# Point mutations in a minibinder against a bacterial DUF6036 protein

The surface that this minibinder covered on its target, a bacterial DUF6036 domain-containing protein, centred on a loop carrying a leucine next to a glutamate. Around that loop lay more acidic side chains, a short helical stretch and an arginine from a distant part of the sequence.

Target sequence: MTRDQLEHAIRAACDVSEDTELWIFGSQAILGEFPDAPKSLRASIEVDVQPKNRPERTDDVDGSLGELSIFHQTHGFYVHGISIESAKLPDGWKQRTVSVSDPISTRGKTGLCVEAHDLAASKLAAYREKDKEFVRLLLIEKMIDANILMERISALDVKEQLRKRLFYWLKITSEELYGSE

Starting binder, 72 residues: VAEARFQLAARLFRKVMSEGSLISLADHEQRLARLRKSLKRLIATADPYYRRRYQAMLPEVERELARVRAAQ

Predicted structure:
Amino acid sequence: MTRDQLEHAIRAACDVSEDTELWIFGSQAILGEFPDAPKSLRASIEVDVQPKNRPERTDDVDGSLGELSIFHQTHGFYVHGISIESAKLPDGWKQRTVSVSDPISTRGKTGLCVEAHDLAASKLAAYREKDKEFVRLLLIEKMIDANILMERISALDVKEQLRKRLFYWLKITSEELYGSE
Amino acid sequence: VAEARFQLAARLFRKVMSEGSLISLADHEQRLARLRKSLKRLIATADPYYRRRYQAMLPEVERELARVRAAQ
């Protein structure tokens, strides 16, 4: 997705939900903090959202703007209305969100995008090959700091066995990318 | 247009139904559940011609979803 498409998603989802603020998560939340993110990090045509003040409107967003909607057919991208609780996010993530708002491009509505380290930790918790590759690219591009990511992994509500696997993955990946420090 | 939307749905249906060997059972279940939900919405709003075509897809998705859930 592009930053312009993210801003379009904010306008459309806020209009459908009659909300002024969205939680924005999933891979394309990276466009909040990094409007010019490399193309390799922008491959998805899906943005995951939940109306912050009207969570009961989440399904209305998904129906009107989601996959296979007229919006998807017309614009070639879509807005997935889904509960934020479906994502495993580090404790304190709400206070670290990156605001996207503009009087014109978002019509004064606000997208609260998950911060890059919280997004990376959430992706690692899913532990799919595509999610690990996404986090590897963030590390290569120096868009996240490995020490901060380690702290965010510590703040995940996950089983200790999984947390230890994530710490090990990050250690090995950091050694591969940066060498021994 | 209704035909363009149907072609988009048909491509997604073929993709999701063929993904089972390429992704985890949990991810495949999620993809199938989302497709089922989208097809139900399309059935509710499409004209009779396209409704019947979406209705033909739905039992296949539900059968595969049941199979994937049982395998977990």

All structures and binding effects described here were computed, and none was measured.

In the starting model, binder helices 1 and 2 surrounded target L68 with R5, L8, A9, L12, S38 and L42. Helix 2 also supplied the charge pairing: binder R31, R34, K37 and R41 faced the target's acidic E46, D59, D62 and E67, while binder D27 met target R128. Each mutation below was made in the binder and judged against the best design so far.

## Design 1: R41N

R41N came out far behind the starting design in the prediction. From helix 2, the arginine had formed salt bridges with target D59 and D62 and rested against D62 and G63. Asparagine is shorter and neutral, so it probably lacked both the reach and the charge for this acidic patch. The variant could not be placed reliably on the target, which left its contacts unknown.

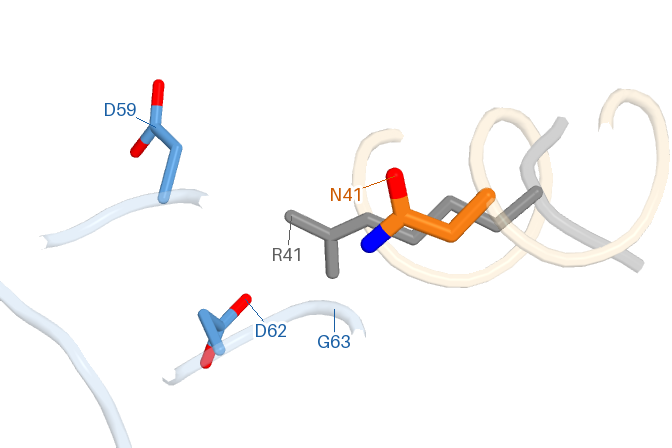
R41N beside target D59, D62 and G63, with the old side chain in gray, the new one in orange and target residues in blue. Here and below, any dashes link polar atoms that lie close in one sampled model; a bond that most other predictions lack is treated as absent in the text.

## Design 2: L42W

L42W was predicted to be strongly deleterious. Binder L42, on helix 2, had made a nonpolar contact with target L68, and with tryptophan there the model found no convincing binding arrangement. Tryptophan is hydrophobic too, but its broad, rigid ring system may not have fitted a space suited to leucine.

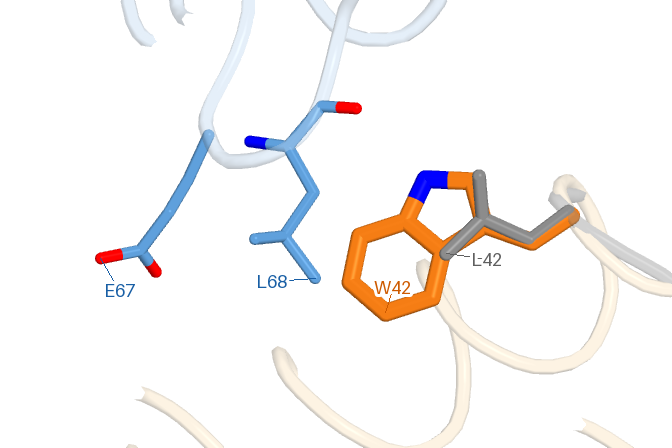
L42W, overlaid on the earlier design's pose, with target E67 and L68.

## Design 3: R41V

With R41V, the modelled interaction got much weaker than that of the starting design. Valine has no charge to replace the arginine's pairing with target D59 and D62, and no dependable complex emerged. Its beta branch is also unfavorable in a helix, although the loss of a long, positive side chain would explain both this result and the asparagine one.

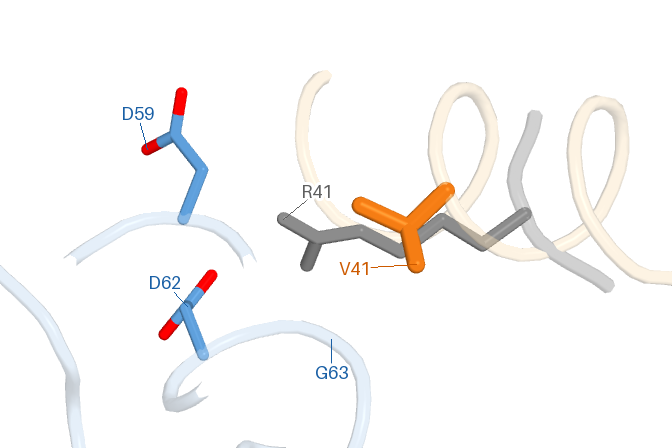
R41V with target D59, D62 and G63.

## Design 4: R5Y

R5Y underperformed the starting design in silico by a wide margin. Binder R5, on helix 1, had hydrogen-bonded to the backbone of target L68 while lying along S69 and I70. The variant's position on the target was uncertain. Tyrosine can donate a hydrogen bond, but its stiff ring probably could not follow the path that a flexible arginine took to the backbone.

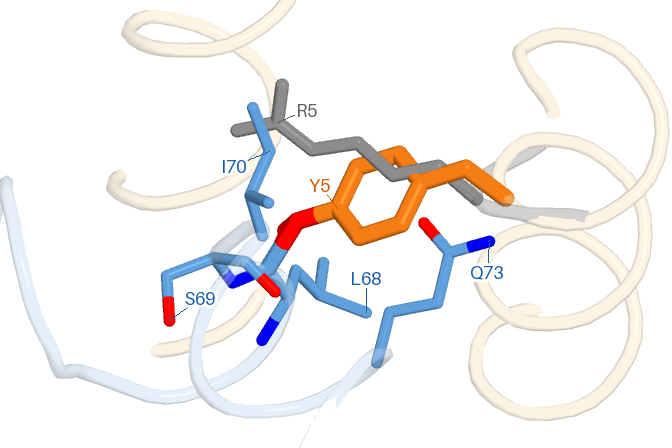
R5Y near target L68, S69, I70 and Q73.

## Design 5: P59A

P59A came out ahead of the starting design in the prediction. Binder position 59 sat in helix 3, and neither proline nor alanine kept up any contact with the target, so the contacts did not explain the gain.

Proline lacks the amide hydrogen used in helical hydrogen bonding, whereas alanine favors helices. A more regular helix 3 may therefore have supported the binding helices better. This became the best design so far, and all later designs carried P59A.

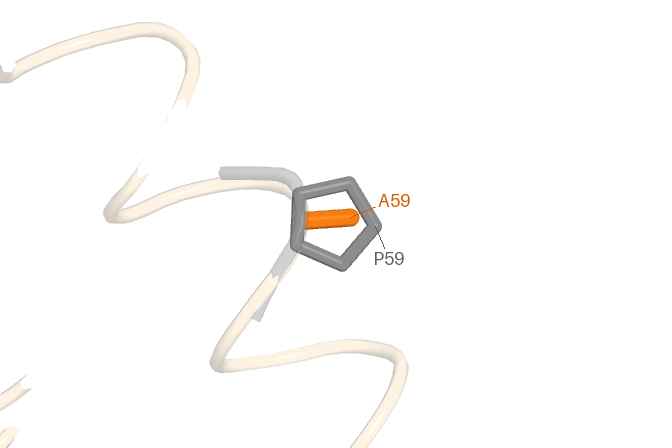
P59A in the binder, with no target residue close enough to be drawn.

## Design 6: R34H

Added to the P59A design, R34H was expected to hurt binding badly. Binder R34, on helix 2, had bridged to the carboxylates of target E46 and E67 and leaned against H80. Histidine is shorter and mostly uncharged at neutral pH, so it was probably a poor partner for those glutamates. The prediction gave no trustworthy placement in which to check this.

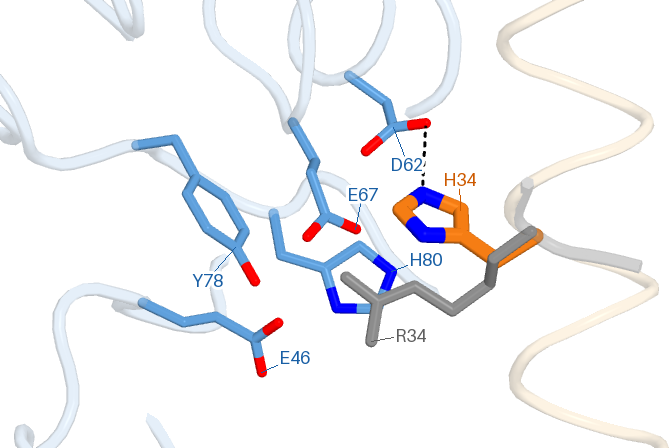
R34H among target E46, D62, E67, Y78 and H80.

## Design 7: R41Y

R41Y fell far behind the best design so far in the prediction. Tyrosine offered bulk and a polar tip where arginine had met target D59 and D62, yet no well-defined complex resulted. Small polar, branched and aromatic replacements had now all fared poorly, which suggested that positive charge at the end of a long chain mattered more than size alone.

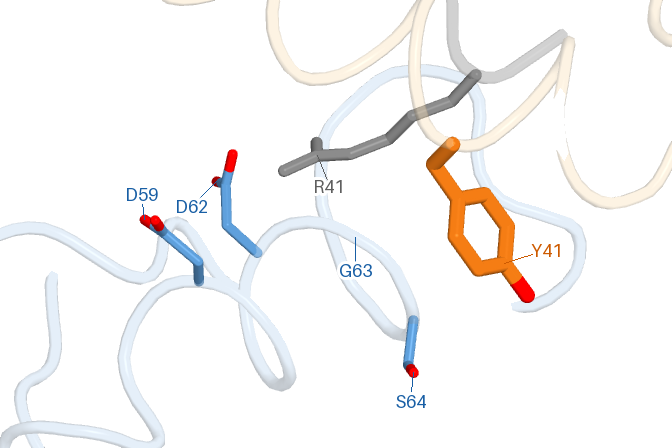
R41Y with target D59, D62, G63 and S64.

## Design 8: L42E

The modelled interaction became far weaker with L42E. The mutation put a carboxylate where leucine had touched target L68, and the binder no longer settled into a clear position. Burying a charge against a nonpolar side chain is costly, and the target's nearby acids may have added repulsion. Taken with L42W, this pointed to a need for both hydrophobicity and moderate size.

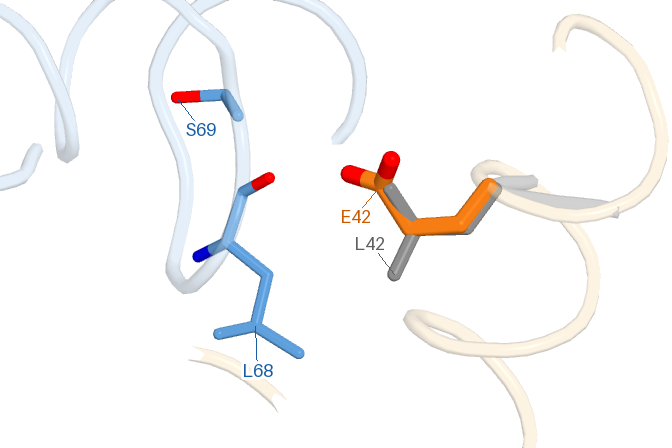
L42E, superimposed on the earlier design's pose, with target L68 and S69.

## Design 9: A9L

A9L was predicted to be highly deleterious relative to the P59A design. The methyl group of binder A9, on helix 1, had sat directly against target L68. The variant's binding geometry was unresolved, but crowding was a plausible cause. An alanine in an interface can look like an opportunity to add hydrophobic surface when it already fills the available room.

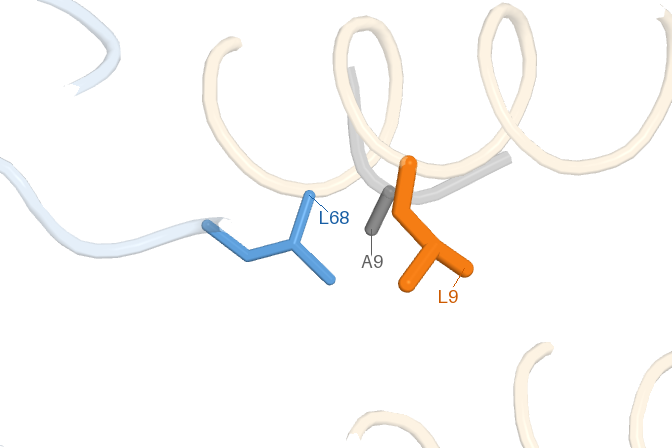
A9L next to target L68.

## Design 10: R5P

In silico, R5P greatly underperformed the best design so far. Proline touched target Q73, but the arginine's hydrogen bond to the L68 backbone and its contacts with S69 and I70 were gone. A hydrogen bond from the backbone of binder V1 to target Q73, present in the P59A design, also disappeared. Proline has no donor to offer the target loop, and it may also have distorted the start of helix 1.

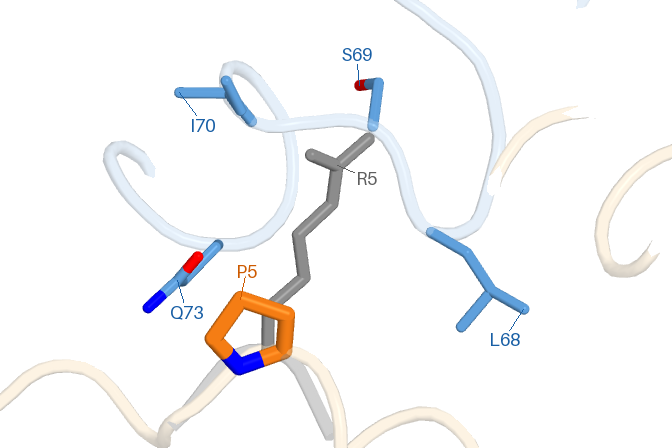
R5P with target L68, S69, I70 and Q73.

## Design 11: R5Y

R5Y, this time combined with P59A, again came out far behind in the prediction. As before, giving up the arginine's contacts with target L68, S69 and I70 left the model without a credible complex. Whatever alanine contributed in helix 3, it did not appear to compensate for that loss.

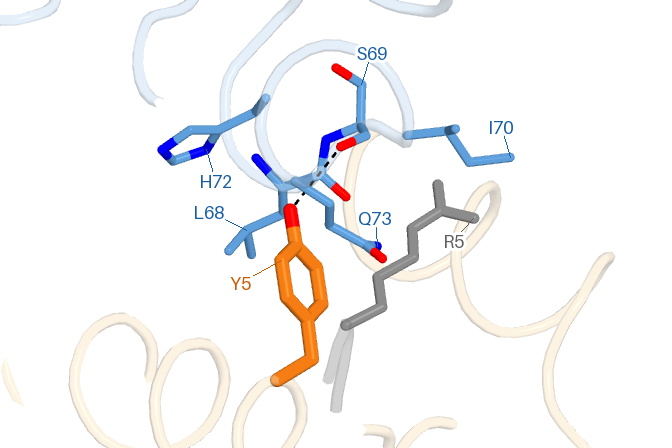
R5Y alongside target L68, S69, I70, H72 and Q73.

## Design 12: L8S

L8S made the modelled interaction much weaker. From helix 1, binder L8 had spanned target L68, H72 and Q73, covering both the loop and the adjoining helix. Serine is small, polar and less favorable in a helix, so it probably left that surface poorly covered. The variant was positioned too uncertainly for new contacts to be assigned.

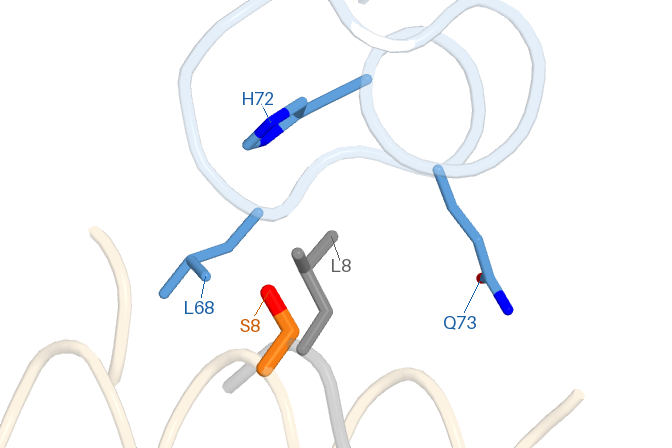
L8S facing target L68, H72 and Q73.

## Design 13: D27Q

D27Q was expected to hurt substantially compared with the P59A design. At this helix 2 position, glutamine still lay against target R128, but the aspartate's salt bridge to it was lost. Farther along the helix, binder S38 also lost its hydrogen bond to the backbone of target E67. The charge pair may thus have helped to hold the whole helix in register, which a neutral contact seemed unable to do.

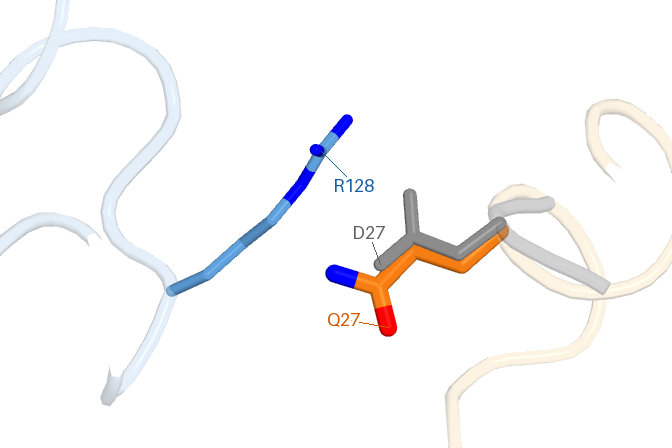
D27Q beside target R128.

## Design 14: K37R

K37R was predicted to be deleterious, though less so than the earlier losses. Binder K37, on helix 2, had formed a salt bridge with target D59, whereas arginine paired with target D62. Binder R41 already engaged D62, so the switch may have spread positive charge less usefully over the acidic patch. The P59A design remained the best so far.

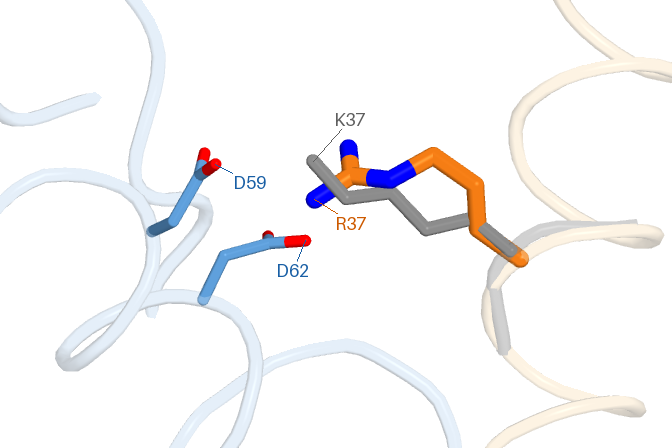
K37R with target D59 and D62.

## Design 15: L12V

L12V outperformed the P59A design in silico and was kept. On helix 1, valine touched target E67 and L68 just as leucine had, while elsewhere binder R34 lost its salt bridge with target E67. These contacts did not account for the improvement. One possibility was that the shorter side chain let the helix sit more comfortably against the loop.

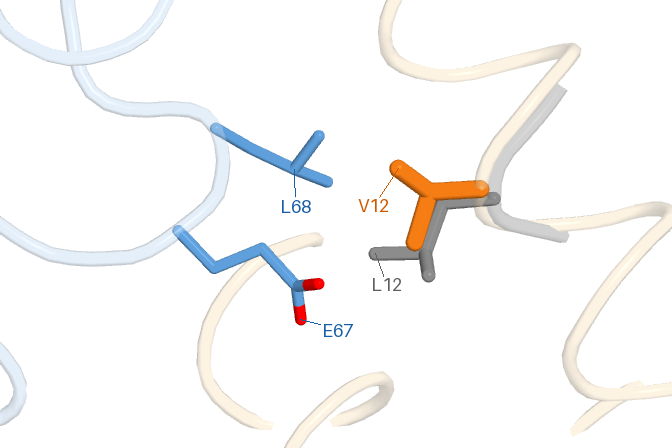
L12V against target E67 and L68.

## The resulting design

The best design overall carried P59A and L12V, and it came out far ahead of the starting design in the prediction, with a confidently modelled interface.

Final sequence: VAEARFQLAARVFRKVMSEGSLISLADHEQRLARLRKSLKRLIATADPYYRRRYQAMLAEVERELARVRAAQ

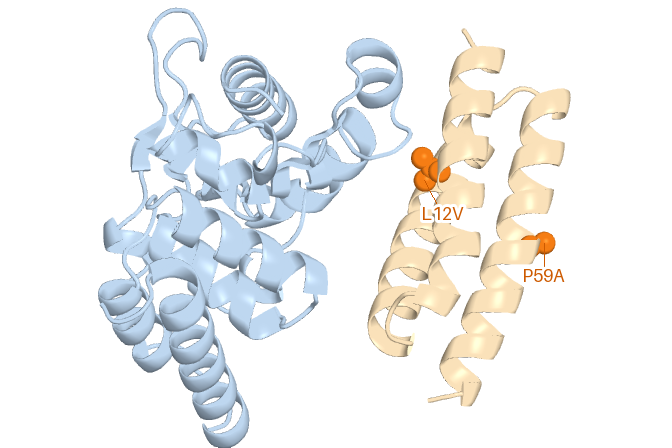
The whole final complex, with the target in pale blue, the binder in pale orange and the side chains changed by L12V and P59A as orange spheres.

## What this target wants from a binder

The predictions favored a closely fitted nonpolar cradle around target L68, with leucine at binder positions 8 and 42, alanine at 9, and valine over leucine at 12. Beside it, the favored design held the target loop's backbone through hydrogen bonds from binder R5 and S38, although S38 was never varied.

Around that core, they favored complementary charges: binder R41 for target D59 and D62, binder K37 for target D59, binder R34 for target E46, and binder D27 for target R128. Binder R31 paired with target E67 but went untested. Away from the interface, alanine was preferred to proline at binder position 59.

The changes to avoid, according to the predictions, were extra bulk at binder positions 9 and 42, a small polar or charged residue in place of the leucines at 8 and 42, tyrosine or proline at 5, and neutral replacements at 27, 34 and 41. Even arginine in place of lysine at 37 was disfavored, suggesting that the placement of a charge mattered along with its sign.